Target, a YfiR family protein from Enterovibrio: MIDLAKRTFSRRISWLLLTTVIMVSLGVRANEFRDEDLKAVYLYRFAFLIDWKTLQPKSGRYEFCSDSDNEVSLRLKDVIAKKPEQAKFNDLVQRYETDLNCHIIYTAETSTQHITTLRTQFPDALIVGEGNEFTANGGMAAFVKMNNRVRPLINLGNLRGVAFSMRSQLLSISIIEEGDNA

Starting minibinder: DKKFILEILEFAKFKIENYELDENEAFELLDQLIVFEQQFEEDKEDSPEDEEEYQQMDEYIEELIKILINQ

This is the structural model for those sequences.
Amino acid sequence: MIDLAKRTFSRRISWLLLTTVIMVSLGVRANEFRDEDLKAVYLYRFAFLIDWKTLQPKSGRYEFCSDSDNEVSLRLKDVIAKKPEQAKFNDLVQRYETDLNCHIIYTAETSTQHITTLRTQFPDALIVGEGNEFTANGGMAAFVKMNNRVRPLINLGNLRGVAFSMRSQLLSISIIEEGDNA
Amino acid sequence: DKKFILEILEFAKFKIENYELDENEAFELLDQLIVFEQQFEEDKEDSPEDEEEYQQMDEYIEELIKILINQ
Repeated sequence: MIDLAKRTFSRRISWLLLTTVIMVSLGVRANEFRDEDLKAVYLYRFAFLIDWKTLQPKSGRYEFCSDSDNEVSLRLKDVIAKKPEQAKFNDLVQRYETDLNCHIIYTAETSTQHITTLRTQFPDALIVGEGNEFTANGGMAAFVKMNNRVRPLINLGNLRGVAFSMRSQLLSISIIEEGDNA
Repeated sequence: DKKFILEILEFAKFKIENYELDENEAFELLDQLIVFEQQFEEDKEDSPEDEEEYQQMDEYIEELIKILINQ
């Protein structure tokens, strides 16, 4: 009687442990994928796929700036917070100061005037925005959606005169516009 | 070519399942899979039988993004 009860009890504990592991595994696998996560990963990646030349930070920390209070900026901030020796996040919404150094600027604003203002104030930064309109309005790079996948779009004409250059690996993952035809 | 894509997918499977990716490896693999996904979309009409590999690329791209966003 006791030995049968011990075996039955042990089997039930095994089943409970198995179902608990399955439930935890399913919860982990249910993590939501977002376009904003891919954009944040790309923004961070871009700094390492650019030859900054004389702009290379002495500290080894790239400065990521955003003037937008949106999910992409929040995700980027979270990515950077985990990498304090490699990156720094600057919020331009609350602190629009002229002494900030930016390598990458993310903006959700697509107007030509806004792009020109950012390029004038931050001439040494890669300015990244949203959609084909952004590059058509003078933006350097933008996120577009093609075949249900976020892709970088890079306008080479709008990069004329910048002090940095894009490495071939950045160009290989991107959709390329050659220049003024857009 | 399919042989190279299958080798990359098998490599991705091994590295992801064993948690053996550092950040640089995860980014390099993500970049590679994104290039392959673009090439597959361009050749889709010529090679419709490759849909399973495309779905597998998509799954691994999503897993790599999760890894990179969380560390």

All structures and binding outcomes here are computed predictions; none comes from an experiment.

## F27L and D58E

Binder F27 rests against target V41, Y44 and R45, while binder D58 forms a salt bridge with target R149. What do F27L and D58E do to the starting design, the first baseline?

They are expected to reduce affinity sharply, and the mutant cannot be placed reliably. Leucine may cover too little of the ring's patch, though D58E could also contribute.

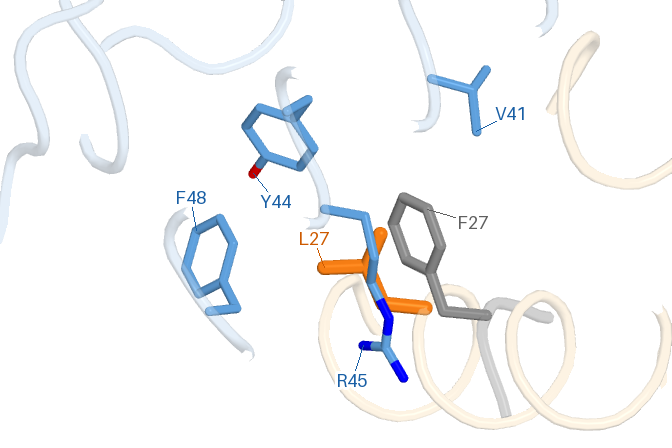
F27L overlaid on the baseline pose near target V41, Y44 and R45, with the old side chain gray, the new orange and target residues blue. Dashes in these pictures mark polar contacts in a single prediction; a bond that most other predictions lack is treated as absent in the text.

## D31E and Q38E

Binder D31 pairs with target R45 and contacts Q169 and I173. Binder Q38 meets target R151 and hydrogen-bonds to the I173 backbone. How do D31E and Q38E fare?

This mutant is expected to enhance affinity and becomes the baseline. E38 forms a salt bridge with target R151, while E31 keeps Q169 and I173 but releases R45. Binder F27 trades target Y44 for Y42 and L49. Either the new charge pair or the repacking could help.

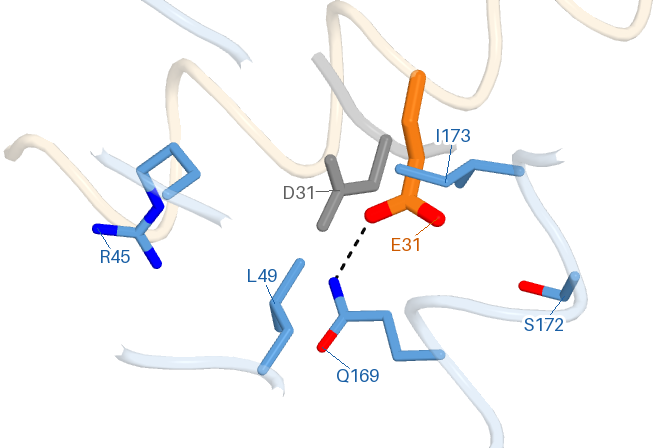
D31E beside target R45, Q169 and I173.

## L30F and I69M

Binder L30 grazes target L38 and V41. Binder I69 lies against target D37 and V41, its backbone bonded to K82. What follows from L30F and I69M?

The pair is expected to reduce affinity greatly. No dependable complex emerges, and the contacts do not explain why, since both positions stay hydrophobic.

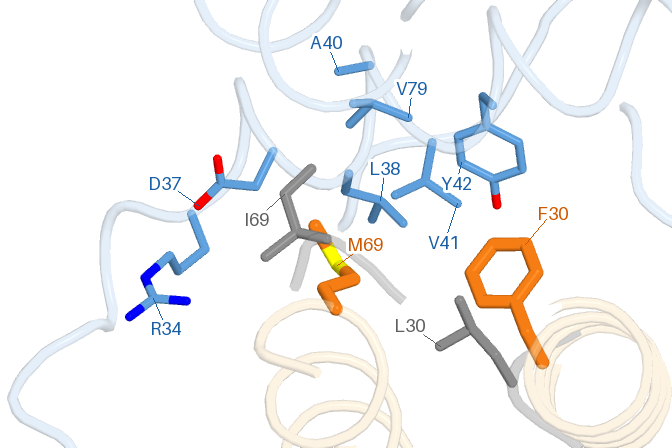
I69M and L30F among target D37, L38, V41 and V79.

## E31F and L68P

Binder E31 contacts target Q169 and I173, and binder L68 leans on target V41. What happens with E31F and L68P?

They are expected to reduce affinity severely, leaving the binding mode uncertain. Proline probably disturbs the binder's third helix, and phenylalanine cannot reproduce glutamate's hydrogen bond.

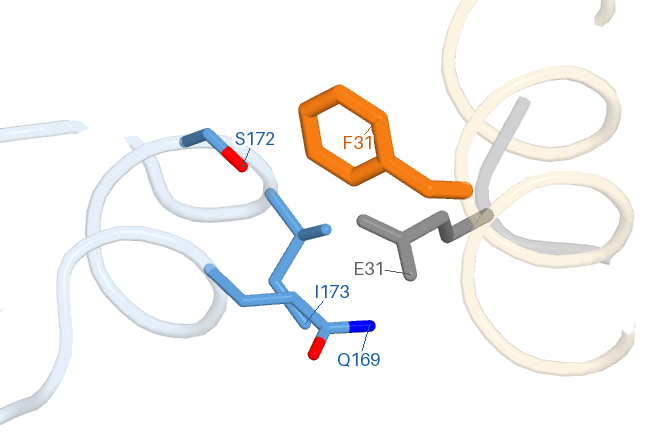
E31F overlaid on the baseline pose near target Q169, S172 and I173.

## E23M, I61A, E62Y and N70S

Binder E23 and E62 form salt bridges with target K83 and R34, respectively. Binder I61 meets target R149, and binder N70 brushes K82. How does the mutant with E23M, I61A, E62Y and N70S compare?

It is expected to reduce affinity by a wide margin and has no trustworthy placement. Removing acidic partners while trimming a hydrophobic side chain plausibly adds up.

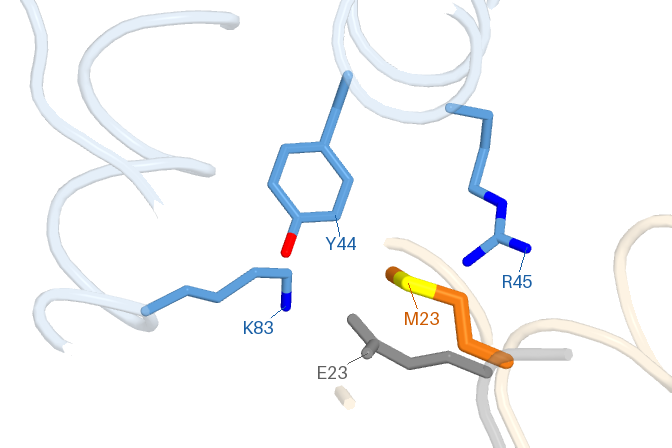
E23M overlaid on the baseline pose near target Y44, R45 and K83.

## I34Y, V35Q, E62S and I69D

Binder I34 touches target L38 and R149, and binder V35 skims R151. Binder E62 pairs with target R34, while binder I69 covers D37 and V41. What comes of I34Y, V35Q, E62S and I69D?

Together they are expected to reduce affinity steeply, with no reliable docking. Aspartate beside acidic target D37 and nonpolar V41 is a likely mismatch, though the other mutations may share the blame.

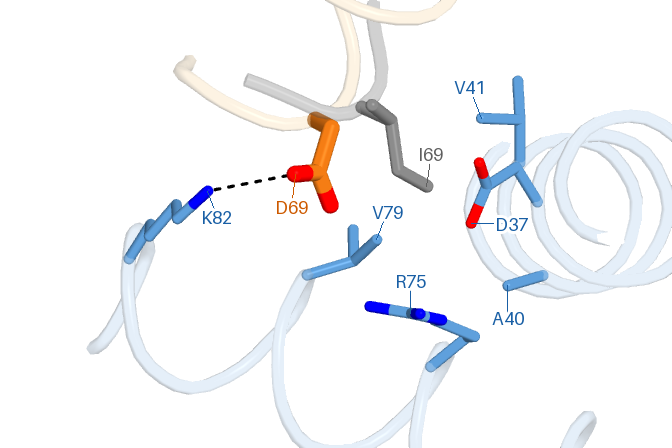
I69D near target D37, V41, R75 and K82.

## F27E and E31Q

Binder F27 nestles among target V41, Y42, R45, L49 and I173, and binder E31 hydrogen-bonds to target Q169. What is the effect of F27E and E31Q?

They are expected to reduce affinity markedly, and the complex is poorly defined. Glutamine can still hydrogen-bond, so a charge in the ring's largely nonpolar site seems the likelier cause.

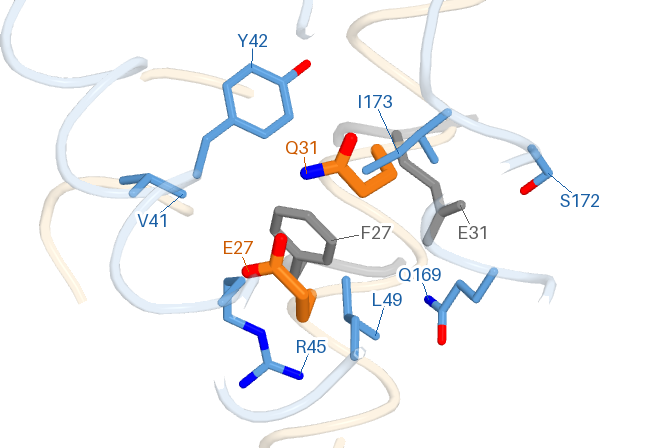
F27E and E31Q overlaid on the baseline pose near target V41, Y42, R45 and Q169.

## E38K, I65V, I69M and Q71M

Binder E38 pairs with target R151, I65 touches target D37 and L38, and I69 touches target D37 and V41. The backbone of binder Q71 bonds to target K83. Where do E38K, I65V, I69M and Q71M lead?

The combination is expected to enhance affinity, and all four enter the baseline. K38 lies along target R151 and bonds to the S172 and S174 backbones. V65 adds target F33, M69 reaches R75 and V79, and M71 only brushes K82 and K83. Binder E31 also gains a salt bridge with target R45.

Broader packing and backbone bonding probably outweigh the lost charge pair, although no mutation is isolated. I69M, earlier part of a large predicted loss, is evidently acceptable in this setting.

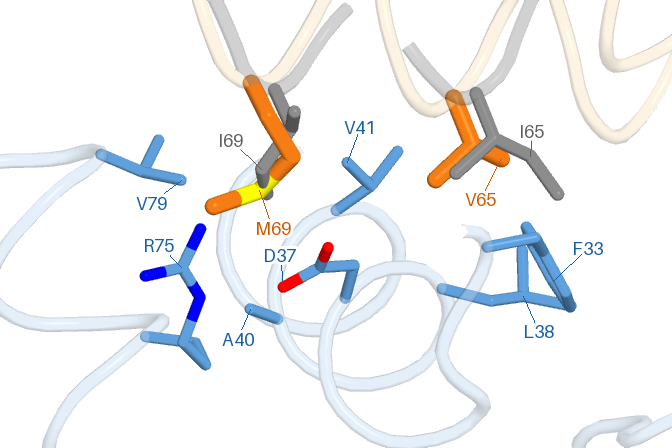
I69M and I65V beside target F33, D37, L38, R75 and V79.

## L30M and E31A

Binder L30 grazes target V41, while binder E31 pairs with target R45 and touches Q169 and I173. What do L30M and E31A bring?

They are expected to reduce affinity drastically, and no convincing arrangement is found. Alanine's lack of reach and charge is a plausible cause.

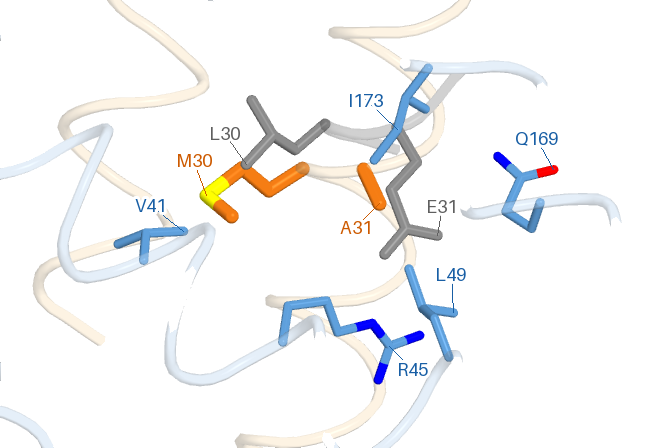
E31A and L30M overlaid on the baseline pose near target V41, R45, Q169 and I173.

## D58E and V65Y

Binder D58 pairs with target R149, and binder V65 fits against target F33, D37 and L38. How do the larger side chains of D58E and V65Y do?

The mutant is expected to reduce affinity substantially. E58 loses the salt bridge despite keeping its charge, and Y65 retains only target L38. Both sites may suit more compact residues.

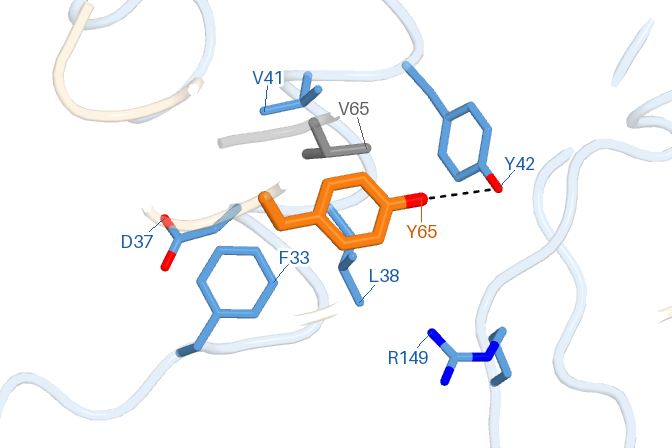
V65Y near target F33, D37, L38 and V41.

## V35T, I61E, K66Q and N70Q

Binder V35 touches target S172 and I173, and binder I61 meets R149. Binder K66 bonds to the target N31 backbone, and binder N70 brushes K82. What results from V35T, I61E, K66Q and N70Q?

These are expected to reduce affinity, though less drastically than the previous mutant. T35 and E61 keep only faint contact, and E61 forms no salt bridge with target R149. Q66 switches to the target A30 backbone, while Q70 remains marginal. Lost nonpolar packing is the likely cost.

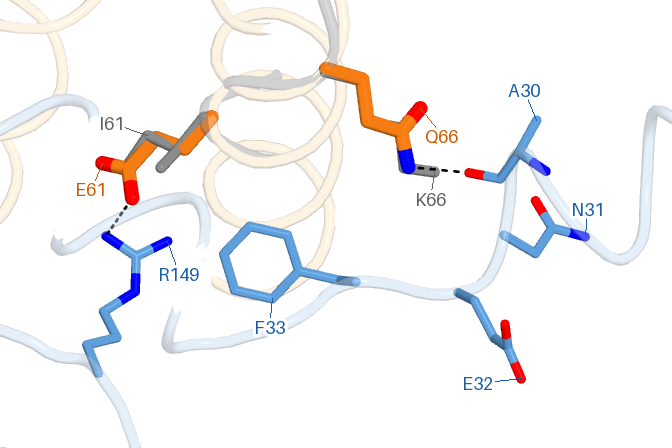
K66Q and I61E near target A30, N31, F33 and R149.

## E31I, I34W, K66Y and L68M

Binder E31 pairs with target R45, and binder I34 touches Y42 and I173, with a backbone bond to R151. Binder K66 bonds to target N31, and binder L68 meets V41. How does the interface respond to E31I, I34W, K66Y and L68M?

The set is expected to reduce affinity greatly, and the binder shifts. W34 adds target L38 and M68 adds R45, but I31 keeps only I173 and Y66 has no stable partner. Binder F27 leaves target V41 and Y44. Added bulk and the lost salt bridge may dislodge the helix.

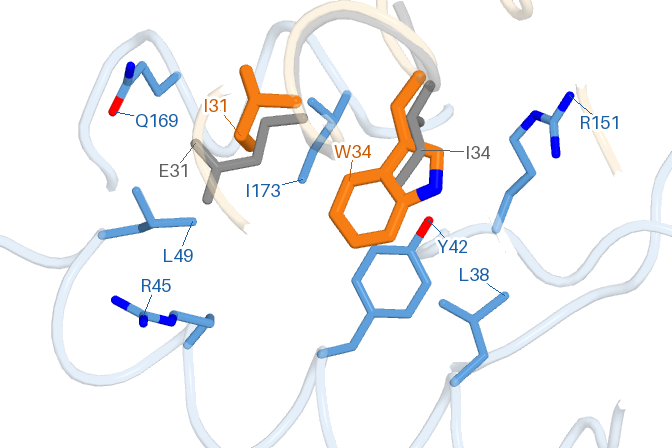
I34W and E31I among target L38, Y42, R45 and I173.

## E41K and M69Q

Binder E41 bonds to target N147 and pairs with R151. Binder M69 spans target D37, V41, R75 and V79. What do E41K and M69Q change?

They are expected to reduce affinity heavily. K41 still touches target N147 but loses both polar interactions, and Q69 gives up target V41, R75 and V79. Charge reversal beside an arginine and lost hydrophobic cover probably both matter.

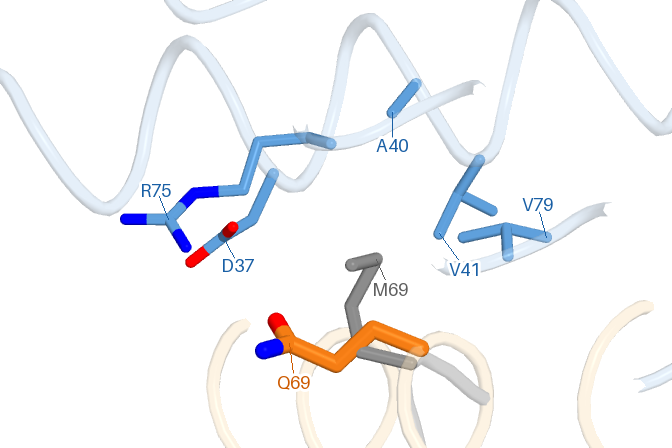
M69Q near target D37, V41, R75 and V79.

## F27E and E62K

Binder F27 sits against target V41, Y44 and R45, while binder E62 touches F33 and pairs with R149. What is the outcome of F27E and E62K?

This mutant is expected to reduce affinity sharply. The binder moves, and neither new residue holds a lasting contact. Glutamate likely cannot replace the ring's packing, and target R149 may repel lysine.

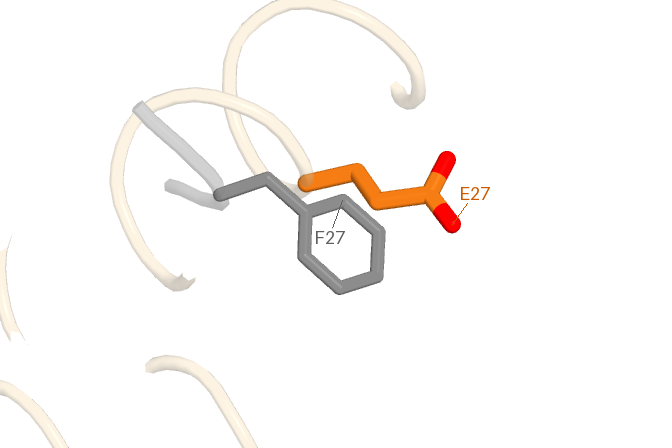
F27E, with the old binder overlaid on the new pose.

## M57T and D58S

Binder M57 has no consistent target contact, and binder D58 pairs with target R149. What happens on introducing M57T and D58S?

The pair is expected to enhance affinity and joins the baseline. T57 stays out of contact, while S58 makes side-chain and backbone hydrogen bonds with target R149. Binder E37 and E62 now also lie against that arginine, and binder I61 leaves it. Serine may let R149 settle better, though an indirect effect of T57 is possible.

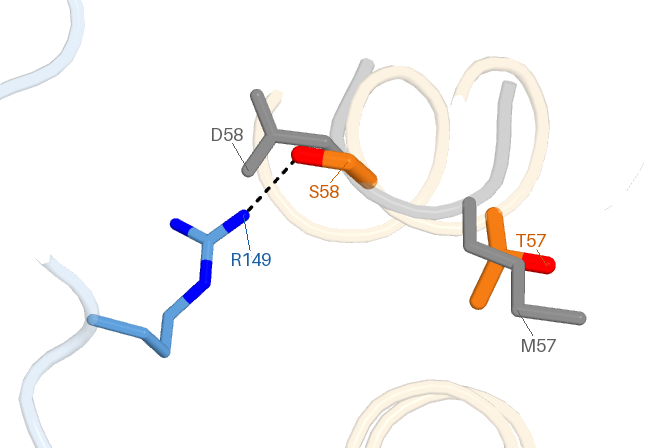
D58S and M57T, with target R149.

## D43L and P48E

Neither binder D43 nor P48 regularly touches the target. What do D43L and P48E do?

They are expected to leave affinity about unchanged and are not kept. Both stay off the interface, which probably explains the tolerance. Binder S58 loses its side-chain bond to target R149, suggesting that this bond alone is not decisive.

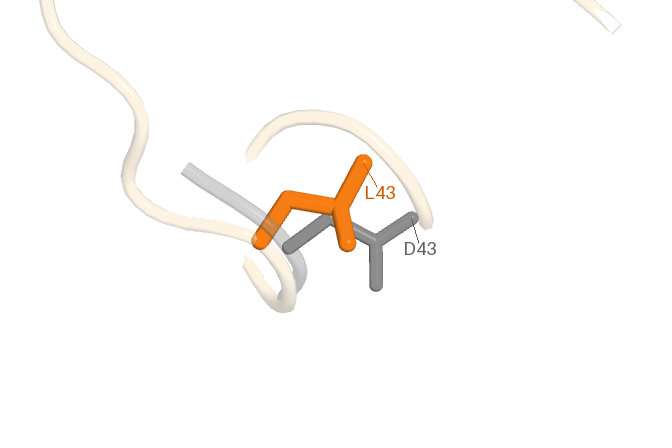
D43L, with no target residue close enough to draw.

## N24Q and L30F

Binder N24 has no stable target partner, and binder L30 grazes target V41. How do N24Q and L30F compare?

Predicted affinity is essentially the same, so the baseline stands. Q24 brushes target R45, and F30 contacts L38, V41 and Y42. Binder I34 loses target Y42, however, and binder S58 loses its side-chain bond, so gains and losses may cancel. The earlier predicted loss with L30F apparently depended on context.

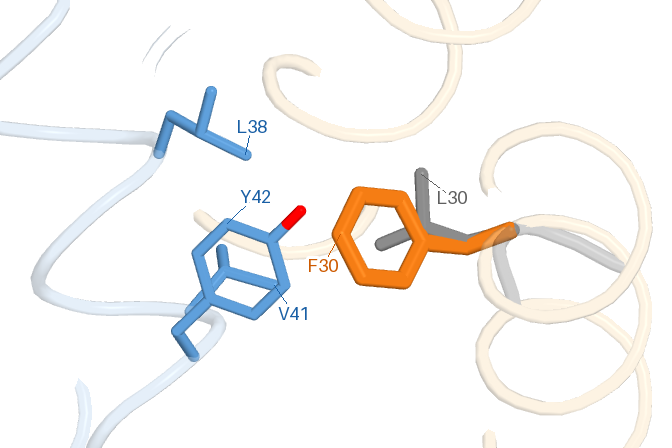
L30F beside target L38, V41 and Y42.

## What the target wants

The best design overall carries D31E, Q38K, M57T, D58S, I65V, I69M and Q71M. It has a confidently modelled interface and is expected to enhance affinity greatly over the start.

Final sequence: DKKFILEILEFAKFKIENYELDENEAFELLEQLIVFEKQFEEDKEDSPEDEEEYQQTSEYIEELVKILMNM

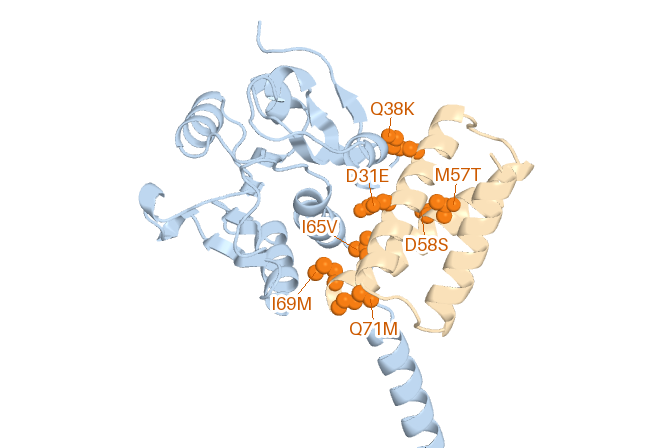
The final complex, with the target pale blue, the binder pale orange and side chains that differ from the start as orange spheres.

The predictions favor hydrophobic cover around target V41, supplied by binder F27, L68 and a long, flexible M69. Compact binder V65 suits target F33 and L38, while binder I34 and V35 cover target I173.

Around this core, they favor acidic binder residues facing basic target residues: E23 with K83, E31 with R45, E37 and E41 with R151, and E37 and E62 with R149. Binder K38 reaches the target backbone at S172 and S174, and a small, polar binder S58 suits target R149.

Since the mutations came in groups, the warnings are inferences. The predictions disfavor these binder changes: losing the ring at 27 or the acid at 31, polar residues at 69, bulky aromatics at 34 or 65, glutamate at 58, lysine at 41 or 62, and proline at 68.